Engineer: What surface does this nanobody cover? The target is a T9SS type A sorting domain-containing protein from Reichenbachiellaceae, possibly just one domain of it.

The target sequence is: VTAEDGVTIQDWLVTVTVEAEEVLSTSEEVAWSFYPNPVHDILKVKSLKEVTVYVMDLNGHQVLSAQKGTALELDVSGLGQGVYLLIVQDDKRIVSHKIVKEN

The starting nanobody is: QVQLVEYGGGSVQAGGYLRLSCVASGSTSGIIWTGWYRQAPGKERELVASIFSSGRIDYADSVKGRFTISRDNAKNTVYLQMNSLKPEDTAVYYCAALSLRGPDTPYWGQGTQVTVSS

Folding the sequences together gives this model.
Amino acid sequence: VTAEDGVTIQDWLVTVTVEAEEVLSTSEEVAWSFYPNPVHDILKVKSLKEVTVYVMDLNGHQVLSAQKGTALELDVSGLGQGVYLLIVQDDKRIVSHKIVKEN
Amino acid sequence: QVQLVEYGGGSVQAGGYLRLSCVASGSTSGIIWTGWYRQAPGKERELVASIFSSGRIDYADSVKGRFTISRDNAKNTVYLQMNSLKPEDTAVYYCAALSLRGPDTPYWGQGTQVTVSS
């Protein structure tokens, strides 16, 4: 597997026919989406199944309280500019996603 | 790169106990999350227990009160103590870890069989 930042095309399935509002954040075969990215104030996470989400900085420190649900709004307005990890976990898997915070 | 090897699987009677170990090697300083999954024949893989680098621990409802996850950073090892085992706990148990600088999905061990006889 050569993957890194979502350039991998391993299919995890998908021929994703992309809808504008979700498309740009869709990753391989996951049942969730997050937007916008880059984000200024509120990052939305939508999922078919309940997920727990965490936001961490690149040193591995959690920077927001964990949240759980199928339609989440994460207030990142207090975070400094930069790259963060959005960790999304359900009962079957856990995936990290890079997100960019901008002022 | 991170490599994970599970130890401690085996066969035990119902009501017994086992302790699994997940030993990580390679670029281990970037690990932010380690989890134990299990997969029984004919079922989908499910998360059993996990621990974040922050110390946050989560358990599946089916194992709460019976299983305990812990971490020894000096040995790069995460343990799963499994008490009061039931035949329903029979599965292959896999260790998984996420790294800050690794792929978006976890690294996986090869798995260790746990069999609980009635």

Analyst: It covers a face of strands and adjoining loops, including the target's Y54, M56, Q89 and I94. Numbering is sequential along each chain, with no antibody scheme. All structures and outcomes here are model predictions, so experiments might show different effects on binding.

Engineer: What about F to L at position 52 of the binder? That CDR2 phenylalanine rests against the target's Y54 and M56.

Analyst: It is predicted to boost binding greatly, and this mutant becomes the working design. Leucine keeps both contacts, while the binder's W33 gains a hydrogen bond to the target's Q89. The smaller side chain probably lets its neighbours settle closer.

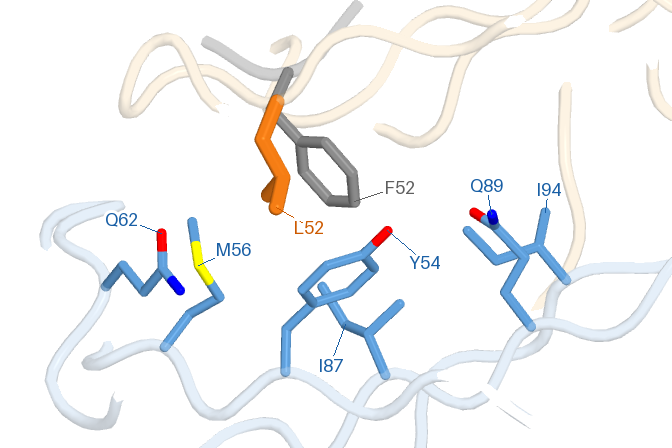
F to L at position 52, with the old side chain gray, the new one orange and target residues, including Y54, M56 and Q89, blue. Dashes in these pictures mark polar contacts in a single prediction; some don't hold up in repeat predictions, and the text doesn't count them.

Engineer: In CDR3, L98 lies against the target's I87 and I94. What does L to F at position 98 do?

Analyst: The mutation is predicted to be severely damaging, and no reliable pose emerges. A rigid ring may be too bulky beside those isoleucines. Leucine stays.

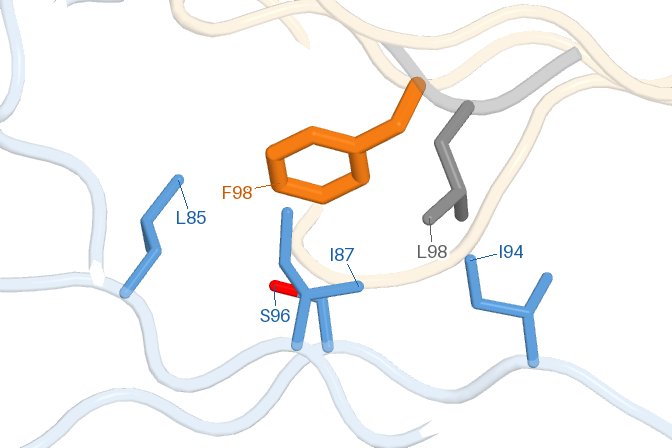
L to F at position 98, near the target's I87 and I94.

Engineer: And T to M at position 105, where threonine only grazes the target's I94 and V95?

Analyst: That is predicted to diminish binding, so it is dropped. Methionine reaches the target's V95, but the binder's W33 loses its packing against the target's Q89, perhaps a poor trade.

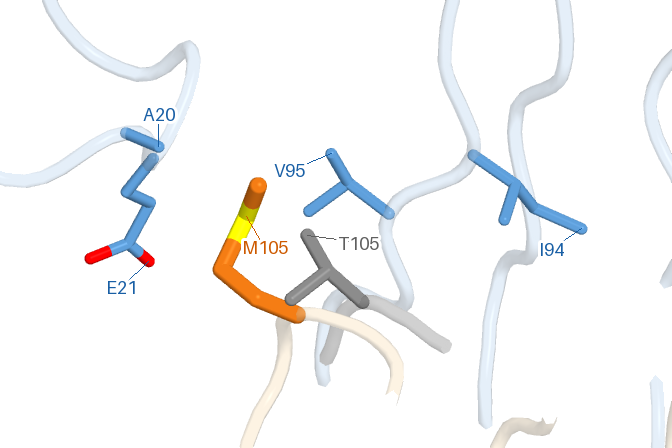
T to M at position 105, near the target's I94 and V95.

Engineer: W33 in CDR1 hydrogen-bonds to the target's Q89 and contacts I94. How does W to Y at position 33 fare?

Analyst: It is predicted to be advantageous and joins the working design. Tyrosine preserves those interactions, and the binder's S50 now also hydrogen-bonds to Q89. A slimmer ring that still carries a polar group seems to suit this partly polar spot.

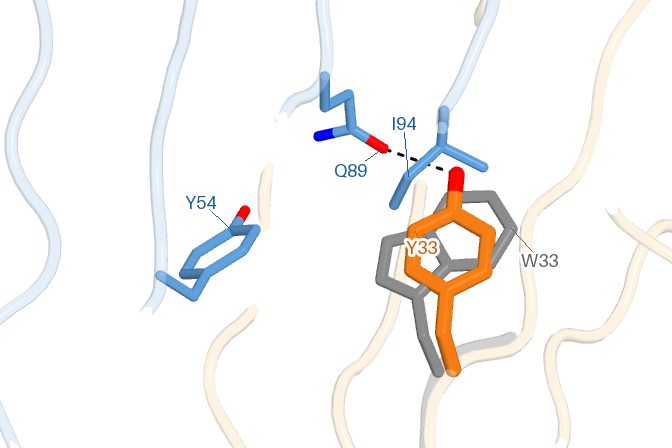
W to Y at position 33, with the target's Y54, Q89 and I94.

Engineer: What about S to D at position 53? The serine hydrogen-bonds to the backbone of the target's G60.

Analyst: Binding is predicted to diminish sharply, with no dependable placement of the binder, so serine remains. Its hydroxyl can donate a hydrogen bond to a backbone carbonyl, whereas aspartate would probably face that oxygen with a negative charge.

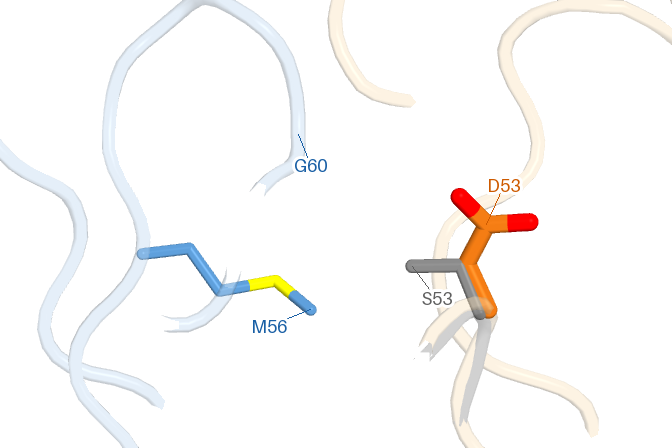
S to D at position 53, laid onto the earlier design's pose, beside the target's M56 and G60.

Engineer: D104 forms a backbone-to-backbone hydrogen bond with the target's S96. What happens with D to G at position 104?

Analyst: It is predicted to be tolerated, with no clear gain, so the working design is unchanged. The backbone bond survives, as it needs no side chain, although the binder's S50 and P106 lose their contacts with the target's Q89 and I94, respectively.

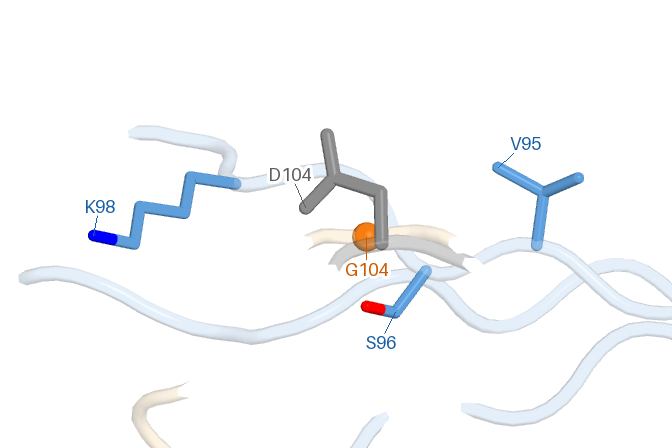
D to G at position 104, with the target's V95, S96 and K98.

Engineer: Take L to Y at position 98, R to Y at position 101 and D to Y at position 104 together. The old residues respectively touch the target's I94, brush L58 and bond to the S96 backbone.

Analyst: This mutant is predicted to be highly damaging and is discarded. It has no convincing pose. The ring at 98 is a suspect, given the phenylalanine result, but the mutations cannot be separated.

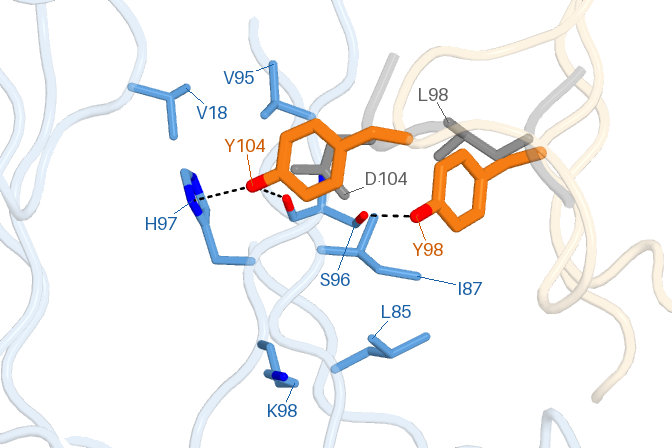
L to Y at position 98 and D to Y at position 104, near the target's I87, S96 and K98.

Engineer: In CDR2, D58 hydrogen-bonds to the target's Y54. What of D to F at position 58?

Analyst: On this working design it is predicted to diminish binding greatly, so aspartate stays. Phenylalanine only skims the target's Y54 and Q89, and the binder's S54 loses contact with the target's Q62. In these surroundings, the ring apparently offers little in return for the hydrogen bond.

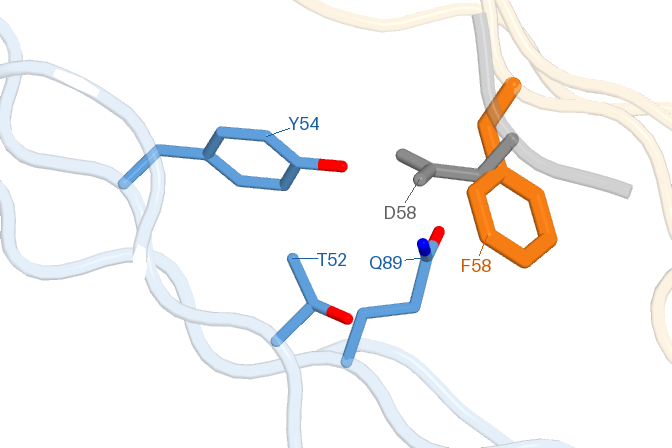
D to F at position 58, with the target's T52, Y54 and Q89.

Engineer: How about P to I at position 103 with D to G at position 104? The proline lightly touches the target's S96, and the aspartate bonds to its backbone.

Analyst: The pair is predicted to be damaging and is not kept. Isoleucine meets the target's L85, H97 and K98, and glycine retains the backbone bond, but the whole pose shifts. The added contacts do not explain the decline.

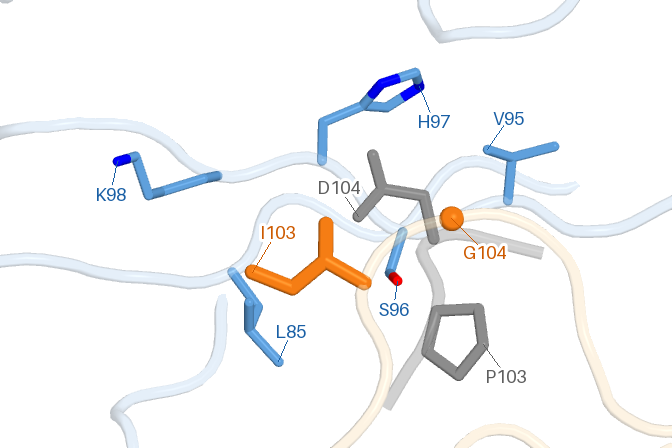
P to I at position 103 and D to G at position 104, with the old binder laid onto the new pose, near the target's L85, S96, H97 and K98.

Engineer: Consider R to T at position 56, D to F at position 58 and P to I at position 103. Arginine leans on the target's Y54 and A66, aspartate bonds to Y54, and proline grazes S96.

Analyst: Together they are predicted to boost binding, and all enter the working design. T56 hydrogen-bonds to the target's Q62, while F58 and I103 make only glancing contact. Since F58 fares badly alone, context matters. Shortening residue 56 may accommodate the ring, but no single mutation can take the credit.

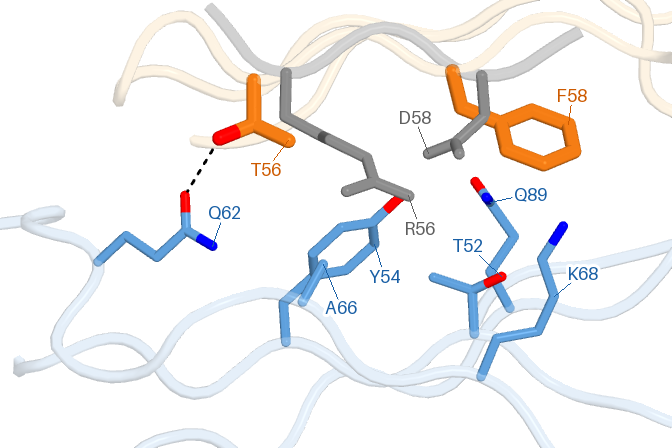
R to T at position 56 and D to F at position 58, with the target's Y54, Q62 and A66.

Engineer: What about L to F at position 52 with T to D at position 56? Leucine contacts the target's Y54, and threonine bonds to Q62.

Analyst: A steep drop in binding is predicted, so neither is adopted. Aspartate keeps the Q62 bond and phenylalanine adds the target's M56, I87 and I94, yet the binder's D104 loses its backbone bond to S96. The ring may wedge the surfaces apart, though the new charge could also contribute.

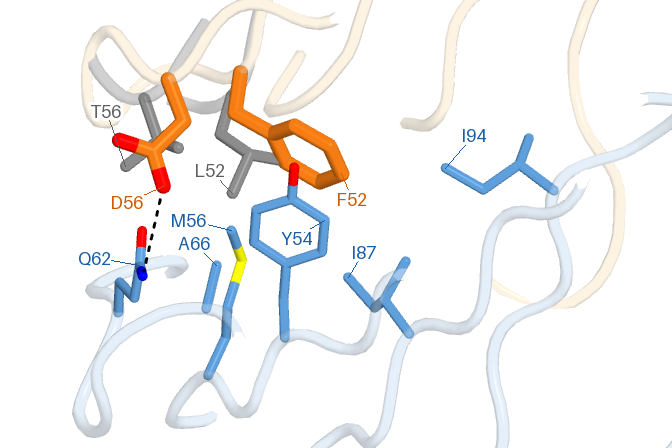
L to F at position 52 and T to D at position 56, with the target's Y54, M56, Q62 and I94.

Engineer: And Y to F at position 33 with D to E at position 104? Tyrosine engages the target's Q89 and I94, and aspartate pairs with the S96 backbone.

Analyst: They are predicted to be very damaging, leaving the working design as it is. Glutamate holds the backbone bond, but F33 keeps only I94. The missing hydroxyl, and with it the Q89 bond, is the likelier cause, though it is not isolated.

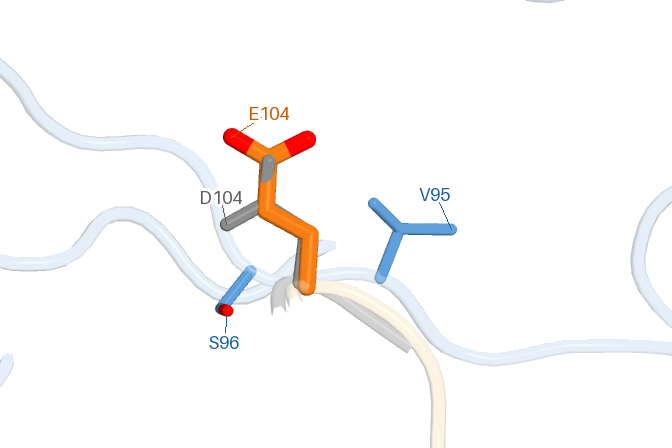
D to E at position 104, with the old binder laid onto the new pose, beside the target's V95 and S96.

Engineer: L100 sits against the target's L58 and G60, and D104 still bonds to S96. What follows from L to V at position 100 with D to G at position 104?

Analyst: This mutant is predicted to be advantageous and becomes the working design. Valine contacts the target's L58 and L85, and glycine bonds further with S96. The binder's L98 gains the target's I87 and S96, and I103 gains L85. Smaller residues may together let CDR3 lie closer to this hydrophobic patch.

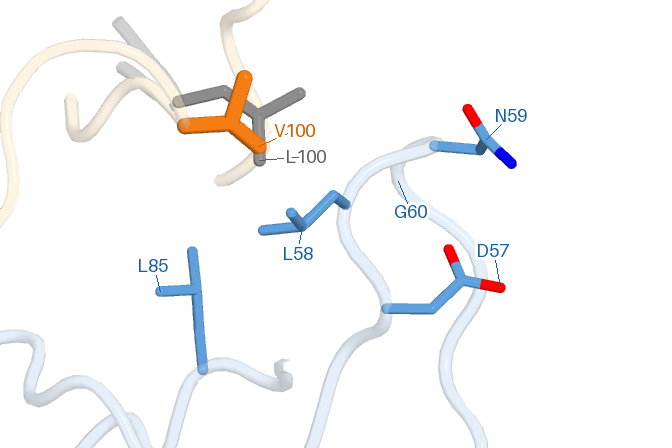
L to V at position 100, with the target's L58, G60 and L85.

Engineer: What of S to D at position 50 with P to F at position 106? Serine bonds to the target's Q89, and proline rests on I94.

Analyst: Binding is predicted to diminish heavily, and the binder finds no trustworthy pose, so both are dropped. Either a buried charge near Q89 or extra bulk over I94 could be responsible.

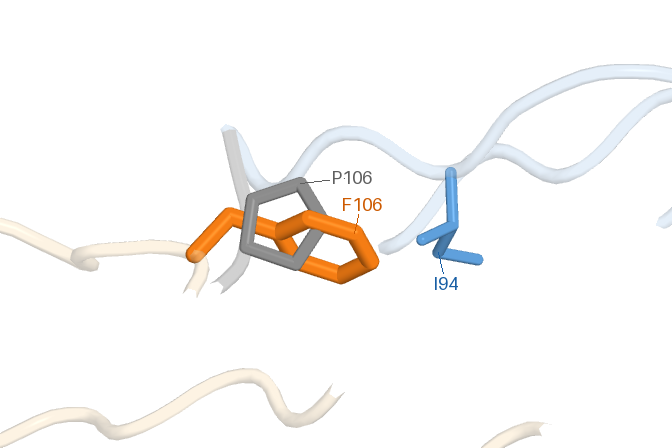
P to F at position 106, laid onto the earlier design's pose, beside the target's I94.

Engineer: How does Y to M at position 33 fare, given that tyrosine bonds to the target's Q89 and touches I94?

Analyst: It is predicted to be strongly damaging, so tyrosine remains. Methionine contacts the target's Y54, I87 and I94 but loses the Q89 bond. As with phenylalanine, hydrophobic contact seems unable to replace that polar link.

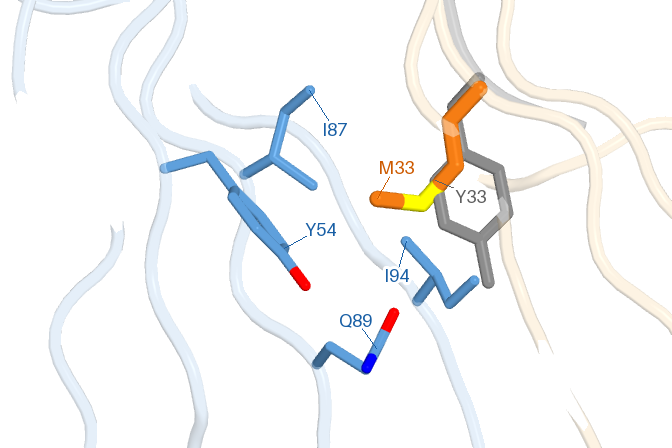
Y to M at position 33, with the target's Y54, I87, Q89 and I94.

Engineer: And I to M at position 32 with L to W at position 52? Isoleucine meets the target's M56 and I87, and leucine meets Y54.

Analyst: The pair is predicted to diminish binding greatly and is set aside. Both residues reach more of the target, but the framework's Y37 and L47 lose packing against the target's R93, Q89 and D91. Added bulk plausibly lifts the framework away.

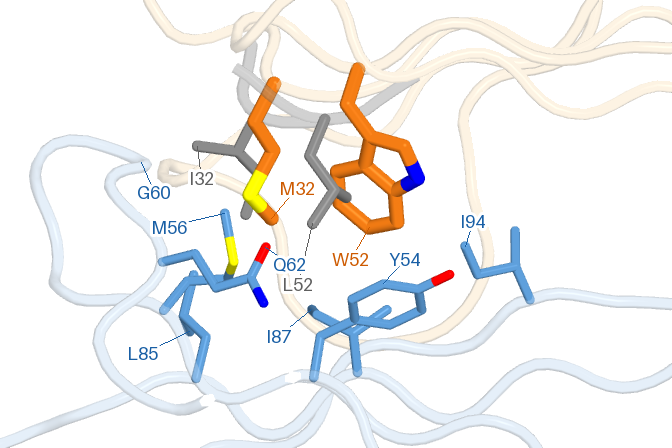
I to M at position 32 and L to W at position 52, with the target's Y54, M56, L85 and I87.

Engineer: Take L to F at position 52, F to D at position 58 and I to N at position 103. Leucine touches the target's Y54, phenylalanine skims T52, Y54 and Q89, and isoleucine lies against L85, H97 and K98.

Analyst: These are predicted to be damaging and are not carried forward. N103 makes no lasting contact, and D58 fails to regain its Y54 bond. F52 reaches the target's I87 while the binder's I32 and L98 lose it, suggesting crowding, though blame may be shared.

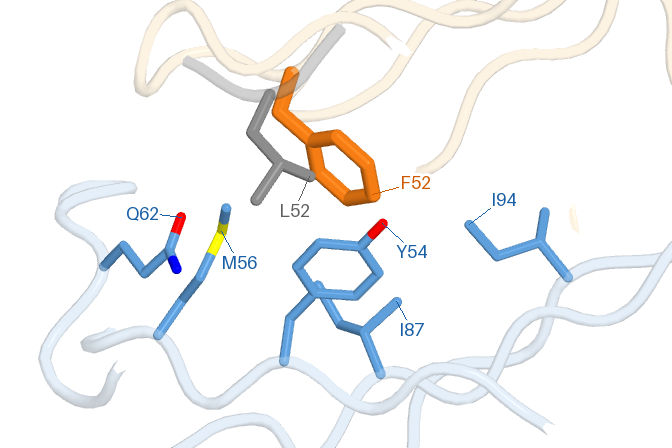
L to F at position 52, with the target's Y54, M56, I87 and I94.

Engineer: What about L to P at position 52, S to Q at position 54 and G to S at position 102? The old residues respectively contact the target's Y54, bond to Q62 and brush S96.

Analyst: A large loss of binding is predicted, so the working design stands. Proline trades the target's Y54 for M56, glutamine bonds to G60, H61 and Q62, and S102 has no stable contact. The binder's S50 loses its bond to the target's Q89, perhaps because CDR2 is reshaped.

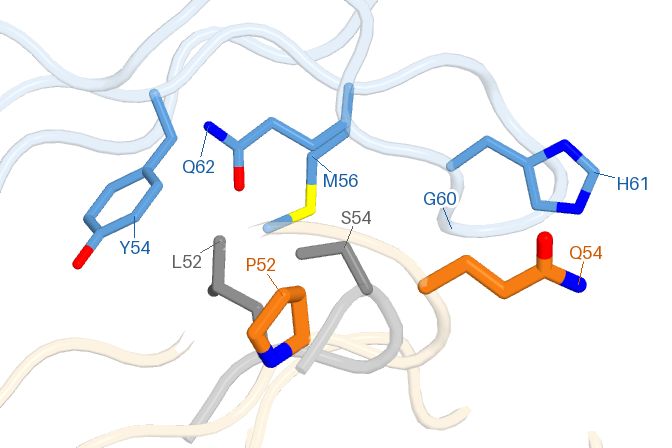
S to Q at position 54 and L to P at position 52, with the target's Y54, M56, G60, H61 and Q62.

Engineer: Which design is best overall?

Analyst: The working design carrying Y33, L52, T56, F58, V100, I103 and G104. It is predicted to bind far better than the start, with a confidently modelled interface.

Its sequence is: QVQLVEYGGGSVQAGGYLRLSCVASGSTSGIIYTGWYRQAPGKERELVASILSSGTIFYADSVKGRFTISRDNAKNTVYLQMNSLKPEDTAVYYCAALSVRGIGTPYWGQGTQVTVSS

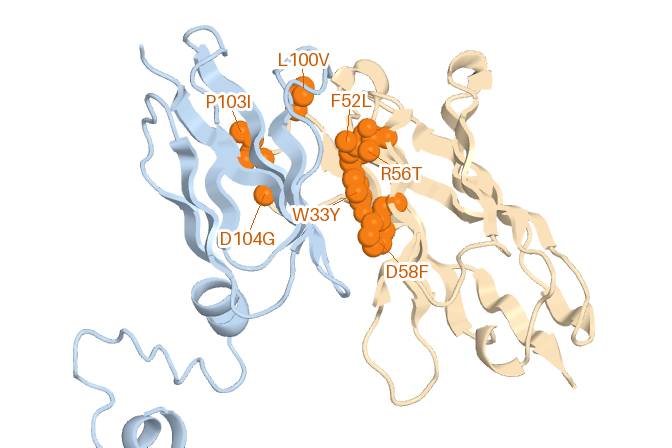
The whole final complex, with the target pale blue, the binder pale orange and side chains that differ from the start as orange spheres.

Engineer: So what does this target want from a binder?

Analyst: The predictions favor moderately sized aliphatic residues at binder positions 32, 52, 98, 100 and 103, covering the target's Y54, M56, L58, L85, I87 and I94. They favor hydroxyl groups around that patch: Y33 and S50 for the target's Q89, S53 for the G60 backbone, and S54 and T56 for Q62. Binder position 104 pairs with the target's S96 through its backbone, so glycine suffices. The framework's Y37, E44 and L47 hold the target's D91 to R93 stretch, including a salt bridge from E44 to K92.

They disfavor aromatic rings at binder positions 52 and 98, aspartate at 53, and a residue at 33 that cannot hydrogen-bond to the target's Q89. Extra contacts from a larger side chain are best avoided when they cost the neighbours theirs.